# Fitting a helical minibinder to an ACT domain

The target was an ACT domain-containing protein from Acidobacteriota, possibly a single domain of a larger chain. Its binding site covered one face of a β-sheet, an adjoining loop and the C-terminal segment.

Target sequence: MVSVFGVDHPGIVAGVSQILADAGCSIIDINQTVVQGKFAMVIIADMTRARESASALKERFRTEGERLGVRIYAQREDLFNAMHRI

Starting minibinder, 73 residues: SRRRRRRWKNPAMKRKYEELADQAERLAERLRRRGRAEIAESALRYAEEVDEDDEEAALIRALEAPAYLRRLQ

Backbone model:
Amino acid sequence: MVSVFGVDHPGIVAGVSQILADAGCSIIDINQTVVQGKFAMVIIADMTRARESASALKERFRTEGERLGVRIYAQREDLFNAMHRI
Amino acid sequence: SRRRRRRWKNPAMKRKYEELADQAERLAERLRRRGRAEIAESALRYAEEVDEDDEEAALIRALEAPAYLRRLQ
Repeated sequence: MVSVFGVDHPGIVAGVSQILADAGCSIIDINQTVVQGKFAMVIIADMTRARESASALKERFRTEGERLGVRIYAQREDLFNAMHRI
Repeated sequence: SRRRRRRWKNPAMKRKYEELADQAERLAERLRRRGRAEIAESALRYAEEVDEDDEEAALIRALEAPAYLRRLQ
């Protein structure tokens, strides 16, 4: 799961989606909202066929977040584990 | 002191949070009726366990919970 928050501007979705596409990840669900110029988004992605490691993807999202001026949280298991107490 | 209600400095974010929280509750009720109450409550708890002063985290988790609950349906 990938979560994004920051000042809204064009190119945020494109940047995040490109990283997923380059890694071979399919997007299952996208949910987003803009509230008074703040952008929030959650992407559920299937990473079972990912061509890159989880740590490599987290680093790409970290760098992309800096470029876009937004926070990107790239968690494969943490949200799932928290919800299931595993 | 007791767990305090979430404070919102931005009324538009509060309105969106409440809308998303309502969606999550409706999805959780569907899981409860199907005997999956434990997973439903865990997802709702995740969305609510955020510092009351952190509106950003609250909104993000409120957006995350319905997305996850939809996958469980």

All structures and binding effects described here were predicted by computation, and none was measured.

At the start, binder helix 3 lay across the sheet, with Leu63 against target Asn31, Ala40, Met41 and Val42. Helix 1 flanked target Thr33, Val35 and Gln36, while helix 2 met target Leu79 and Met83. Each round mutated the baseline, the best design so far, and only mutations that together improved on it were carried forward.

## The flanks of the site

In round 1, predicted binding after K16Y, S42L and A43R was far weaker. Binder Lys16 had rested on target Thr33 and Val35, and binder Ala43 on target Met83. Larger side chains may have crowded these spots, but the variant could not be placed reliably on the target, so its contacts were unknown.

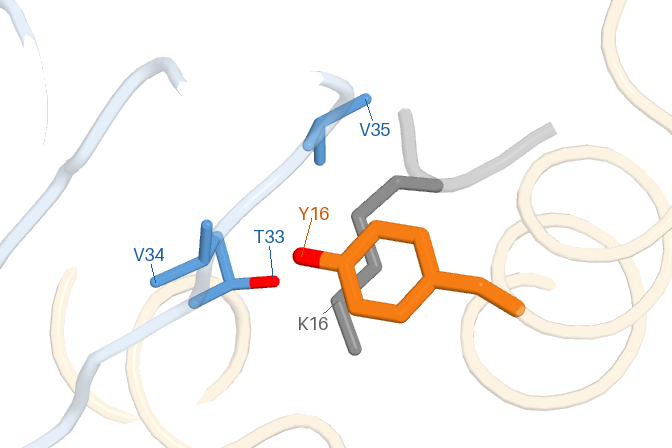
K16Y near target Thr33 and Val35, overlaid on the baseline pose, with the old side chain gray, the new one orange and target residues blue. Each close-up shows one of several predicted models, with close polar atoms joined by dashes; the text counts only contacts that most of the models share.

The round 2 binder, carrying K16L, Y46V, I60T and Y68F, was predicted to bind far less well than the baseline. All four original residues had touched the target, including Ile60 at target Phe5 and Ala40. No dependable binding geometry emerged, and no single mutation could be blamed.

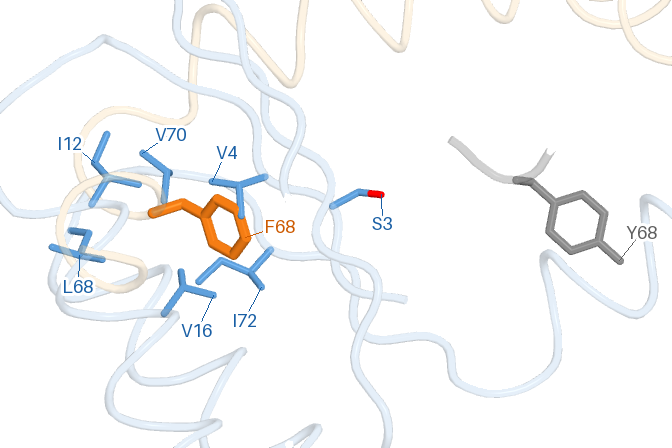
Y68F overlaid on the baseline pose, with target residues including Ser3, Val4 and Val70.

After N10Y, S42M and A65E in round 3, the modelled binder held on far more loosely, with no settled position. Of the replaced residues, only Asn10 had made a steady contact, a hydrogen bond to target Gln36. Disturbing that bond, or the binder's own helix packing, may have contributed.

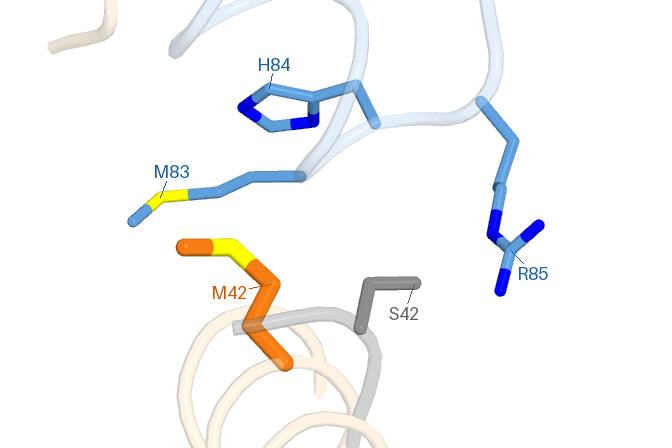
S42M overlaid on the baseline pose, with target Met83, His84 and Arg85.

## The sheet face and the C-terminal segment

Swapping in A12F, E56Y and L63V in round 4 left a weaker predicted binder. Binder Phe12 still met target Gln36. Binder Tyr56 gained backbone hydrogen bonds to target Gly6 and Phe39 but gave up a salt bridge to target Arg71. The shorter Val63 lost target Ala40 and Met41, suggesting that leucine filled this patch better, although its effect was not isolated.

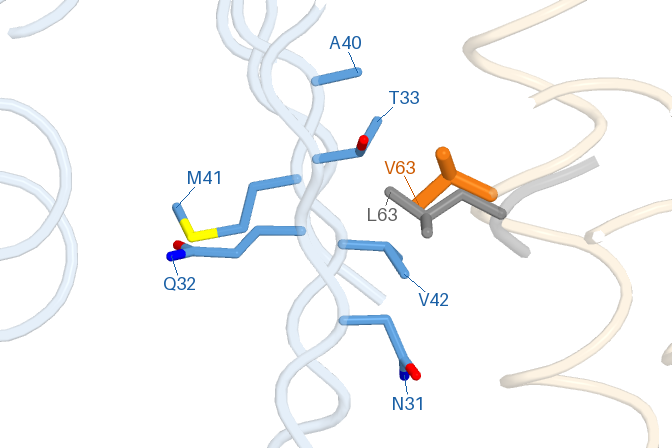
L63V with target Asn31, Ala40, Met41 and Val42.

Once I39S, S42W, R45D and Y46F were in the sequence in round 5, computed affinity was far lower. Binder Tyr46 had leaned on target Leu79, whereas the other three residues had made little or no contact. The new complex was too uncertain to explain the loss.

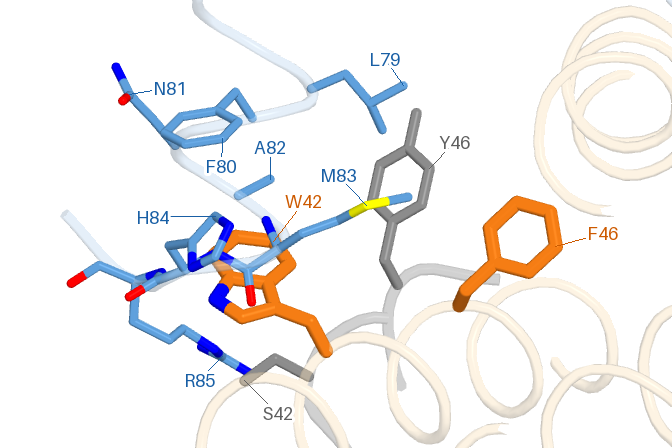
S42W and Y46F overlaid on the baseline pose, with target Leu79 through Arg85.

Carrying A43W, L63S, A67Q and Y68H, the round 6 binder was expected to attach far less firmly. Binder Leu63, Ala67 and Tyr68 had covered nonpolar target residues, including Val42, Ile44 and Phe80. Their more polar replacements plausibly covered this surface poorly, though no trustworthy pose confirmed it.

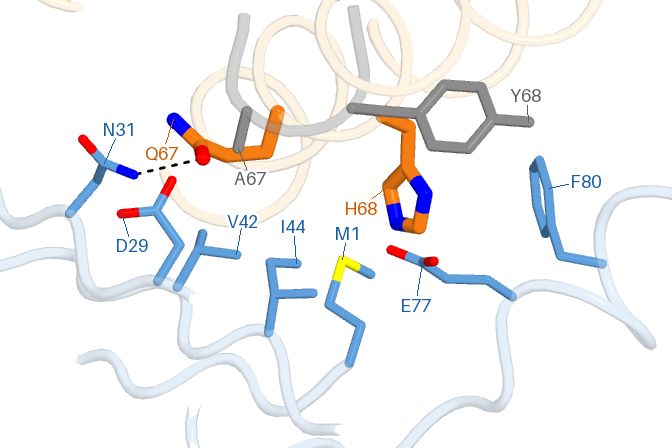
Y68H and A67Q with target Asn31, Val42, Ile44 and Phe80.

In round 7, predicted binding after A12G, S42L, Y46M and Y68V was far weaker, and the binder's placement was unresolved. The two binder tyrosines had lain against target Leu79, Phe80 and Met83. Removing both rings may have cost packing, and glycine may have loosened helix 1.

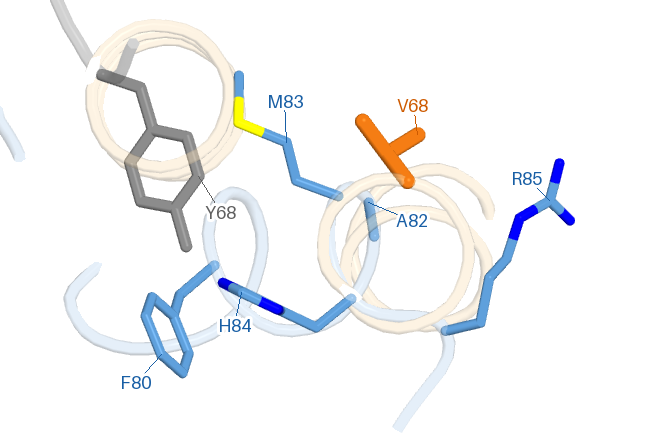
Y68V overlaid on the baseline pose, with target Phe80, Met83 and His84.

With A12S, R45E, E64S and R71K, the round 8 binder fell short of the baseline in predicted binding. Binder Ser12 gained a hydrogen bond to target Gln36. However, Ser64 lost glutamate's hydrogen bond to target Ser3 and its contact with target Met1, and binder Lys71 only grazed target Ile28, whereas arginine had covered target Ile44. Shorter reach at both positions was a plausible cause.

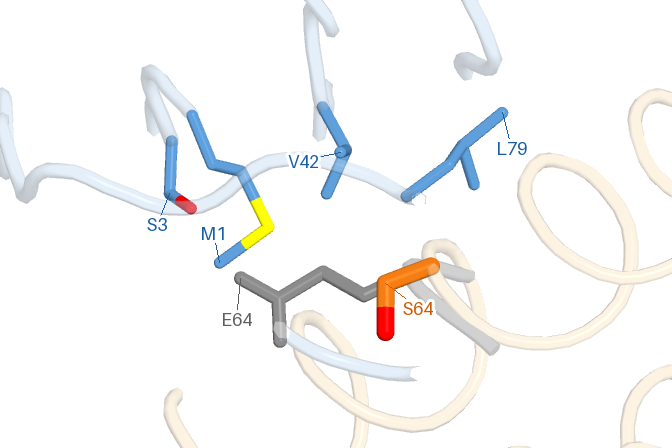
E64S with target Met1, Ser3 and Val42.

After I39T, S42Y and Y68F in round 9, the modelled binder held on more loosely. Yet binder Tyr42 newly reached target Leu79 and Ala82, and binder Phe68 traded target Phe80 for Met1, Ile44 and Leu79 while keeping Met83. These contacts did not explain the decline.

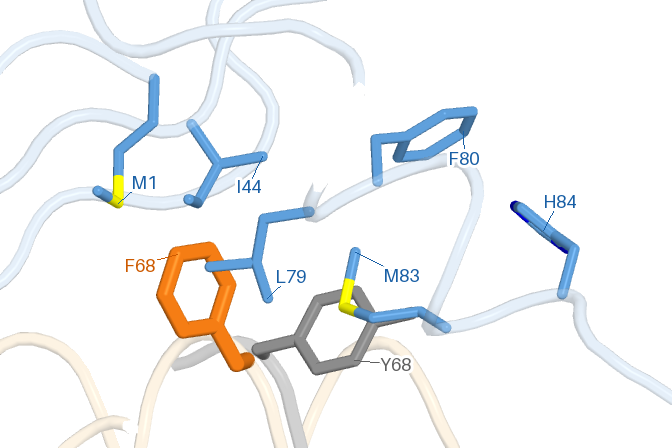
Y68F with target Met1, Ile44, Leu79, Phe80 and Met83.

## Polar groups across the sheet

Swapping in L20F, S42D, A47M and R70K in round 10 left an about equally good predicted binder. Binder Phe20 reached target Asn31 and Thr33, and binder Asp42 met target His84. Binder Lys70 kept the salt bridge to target Asp29 but lacked arginine's hydrogen bond to target Asn31. Gains and losses may have cancelled, and the baseline stayed.

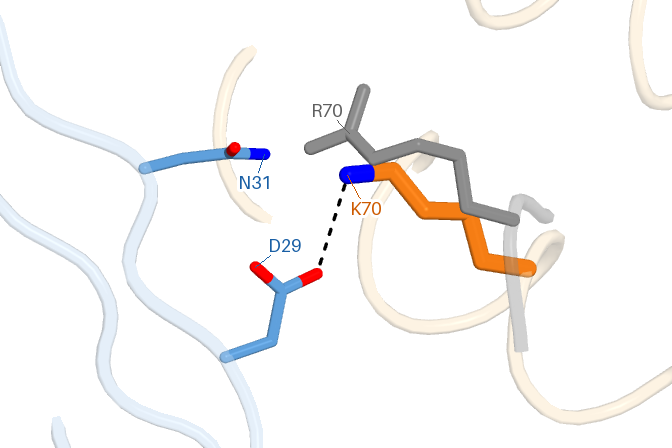
R70K with target Asp29 and Asn31.

Once R5N, W8F, N10S and R70K were in place in round 11, computed affinity was essentially unchanged. Binder positions 5 and 8 made no lasting target contact. Binder Ser10 preserved the hydrogen bond to target Gln36, and Lys70 this time engaged both target Asp29 and Asn31. Both substitutes apparently did the same jobs, and the starting design remained the baseline.

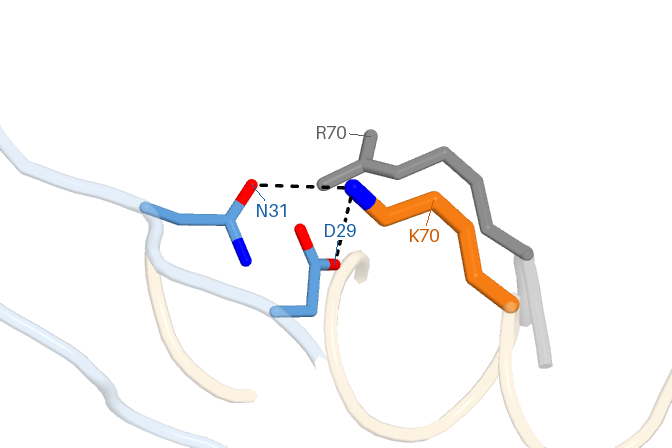
R70K in round 11, with target Asp29 and Asn31.

Carrying L59E, L63M and E64L, the round 12 binder was expected to attach far less firmly. No reliable pose was found. Leucine at 64 could not supply glutamate's hydrogen bond to target Ser3, and binder Glu59 put a charge where leucine had brushed target Phe5, Val35 and Ala40. Either mismatch, or the change at 63, could have mattered.

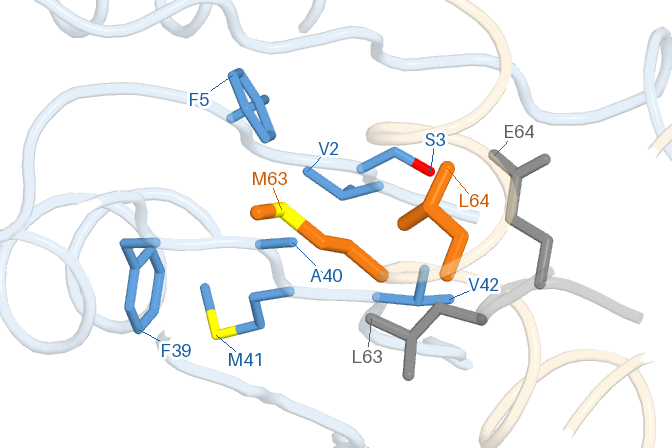
L63M and E64L overlaid on the baseline pose, with target Ser3, Phe5, Ala40 and Val42.

In round 13, predicted binding after M13F, Q23R, S42D and A67T was stronger. Binder Phe13 kept target Val35 and added Phe5 and Lys38. Binder Thr67 kept target Ile44, added Val42 and hydrogen-bonded to Asn31, so its methyl and hydroxyl groups seemed suited to this border between nonpolar and polar surface. Binder Asp42 met target His84, binder Glu56 gained a salt bridge to target Lys38, and binder Arg23 made no steady contact. All four mutations entered the baseline.

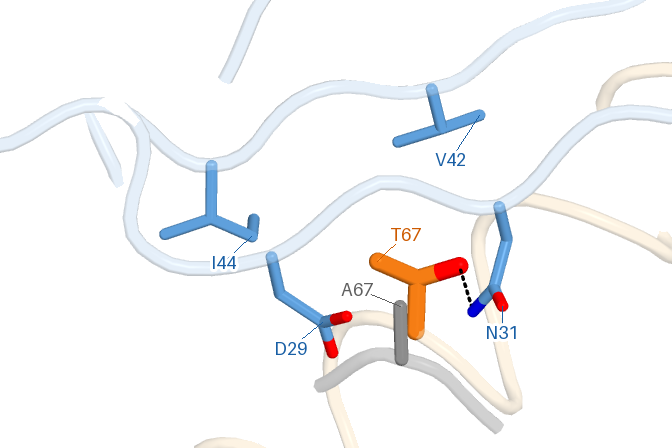
A67T with target Asn31, Val42 and Ile44.

The round 14 binder, carrying A12T, D42F, Y46F and E64F, was predicted to bind far less well than this baseline. Its pose was uncertain, but phenylalanine could not replace the hydrogen bond from binder Glu64 to target Ser3. This echoed rounds 8 and 12, though position 64 had never changed alone.

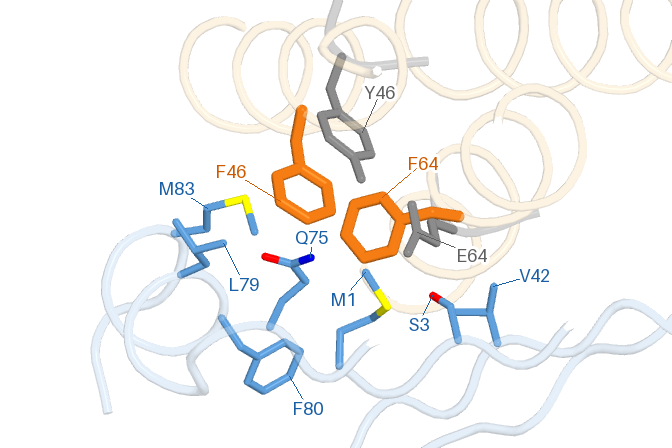
E64F and Y46F with target Ser3, Val42, Phe80 and Met83.

## The charged rim

After N10D, I60V and R71H in round 15, the modelled binder held on far more loosely and had no well-defined orientation. Binder Asn10 had bonded to target Gln36, binder Ile60 had touched target Ser3 and Ala40, and binder Arg71 had met target Ile44 and paired with Glu77. Disturbing three separate patches together may have been too costly.

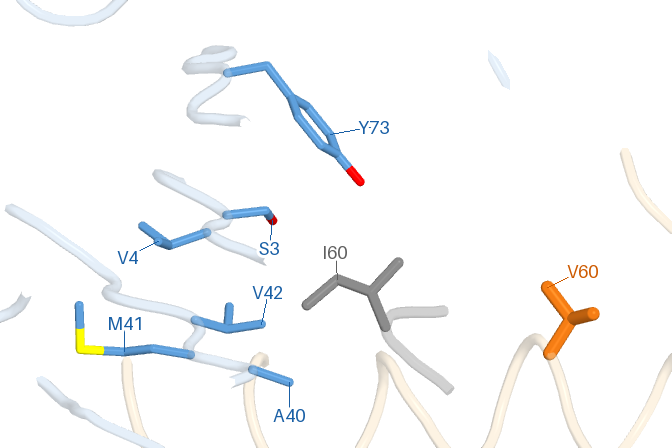
I60V overlaid on the baseline pose, with target Ser3, Ala40 and Val42.

Swapping in R15A, A57E, P66M and R70K in round 16 left a far stronger predicted binder. Binder Glu57 formed a salt bridge with target Arg71, and binder Met66 lay against target Asn31, both from positions previously out of contact. Removing proline, which lacks a backbone hydrogen-bond donor, may also have steadied helix 3. Binder Lys70 retained the pairing with target Asp29, and binder position 15 stayed off the interface. This set became the baseline.

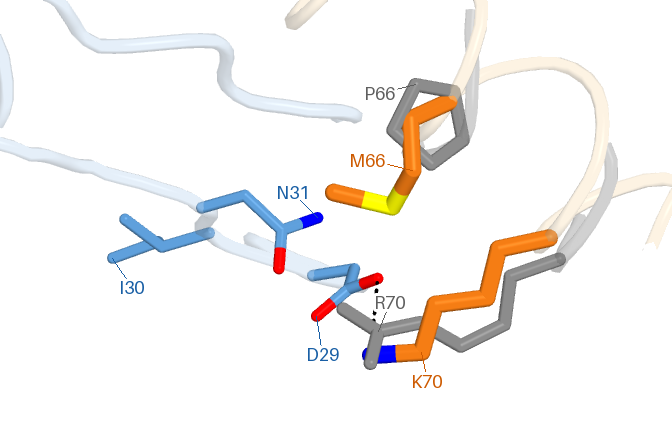
R70K and P66M with target Asp29, Ile30 and Asn31.

Once N10S, L20F and R71Y were added in round 17, computed affinity was higher. Binder Ser10 hydrogen-bonded to target Gln36, which asparagine had by then only skimmed, and binder Phe20 reached target Thr33. Binder Tyr71 surrendered the salt bridge to target Glu77 but covered target Ile28 and Ile44, a nonpolar pair suited to an aromatic ring. N10S and L20F had each appeared in neutral rounds, which hinted at a role for Tyr71 without proving it. All three were kept.

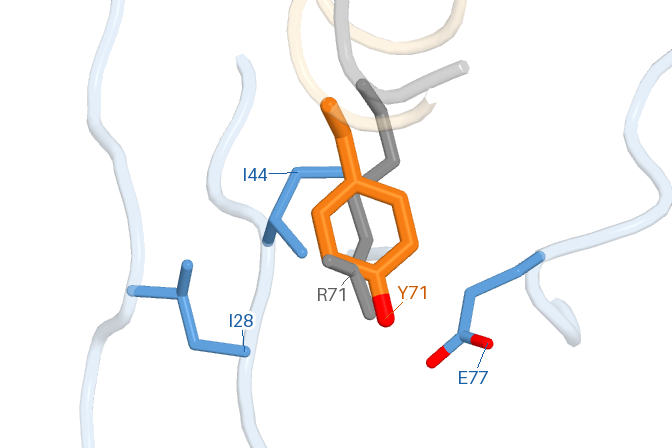
R71Y with target Ile28, Ile44 and Glu77.

Carrying A15R, E18D, I39A and V50A, the round 18 binder was expected to attach about as firmly, so the baseline stood. None of these positions touched the target steadily, before or after. Arginine returned to binder position 15 and binder Glu57 lost its bridge to target Arg71 without evident cost, suggesting that neither R15A nor that bridge alone explained round 16.

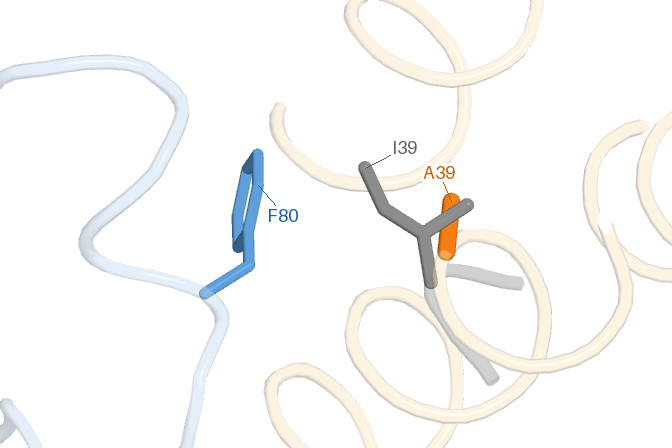
I39A with target Phe80.

In round 19, predicted binding after K16R, E56K, E57R and L63F was far weaker. Two salt bridges gave way to like-charge pairs, with binder Lys56 near target Lys38 and binder Arg57 near target Arg71. Binder Arg16 hydrogen-bonded to target Thr33, and the bulkier Phe63 spread onto target Gln32 and Thr33. Meanwhile, binder Glu64 and Met66 lost target Tyr73 and Asn31, respectively. Repulsion, perhaps with crowding at the centre, was the likely explanation.

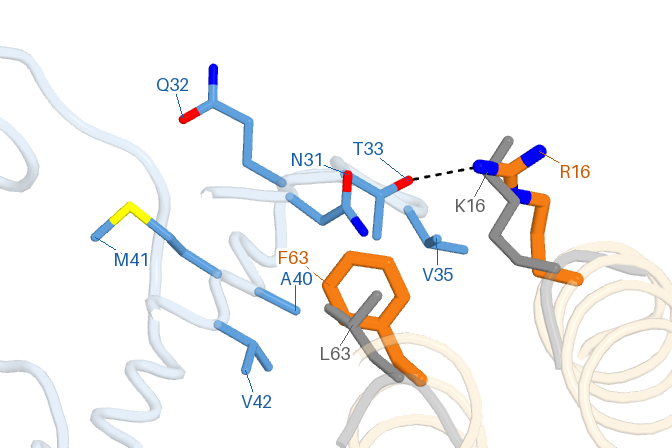
L63F and K16R with target Asn31, Thr33, Val35 and Val42.

## The whole interface

The best design came from round 17 and was predicted to bind far better than the start. It carried N10S, M13F, R15A, L20F, Q23R, S42D, A57E, P66M, A67T, R70K and R71Y.

Final sequence: SRRRRRRWKSPAFKAKYEEFADRAERLAERLRRRGRAEIAEDALRYAEEVDEDDEEEALIRALEAMTYLKYLQ

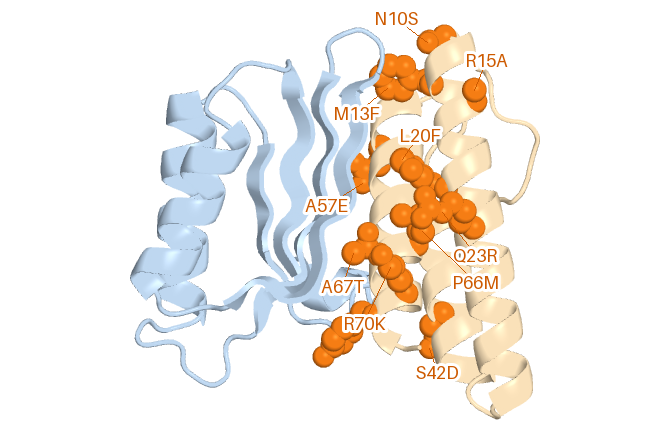
The final complex, with the target pale blue, the binder pale orange and side chains that differ from the start as orange spheres.

The predictions favored an interface carried by binder helix 3, although every preference was inferred from mutations made in groups. At its centre, leucine at 63 fitted target Ala40, Met41 and Val42, and glutamate at 64 hydrogen-bonded to target Ser3, Tyr73 and Gln75. Methionine at 66 and a small, polar threonine at 67 met target Asn31, while an aromatic ring at 71 covered target Ile28 and Ile44. Complementary charges marked the helix ends, with acids at 56 and 57 facing target Lys38 and Arg71, and a base at 70 facing target Asp29.

On the flanks, the predictions favored a small, neutral hydrogen-bonding residue at binder position 10 for target Gln36, phenylalanines at 13 and 20 for target Val35 and Thr33, and tyrosines at 46 and 68 for the region around target Leu79. They disfavored combinations that replaced binder Leu63 or Glu64, shortened Ile60, removed either of those tyrosines, or placed positive charges at 56 and 57.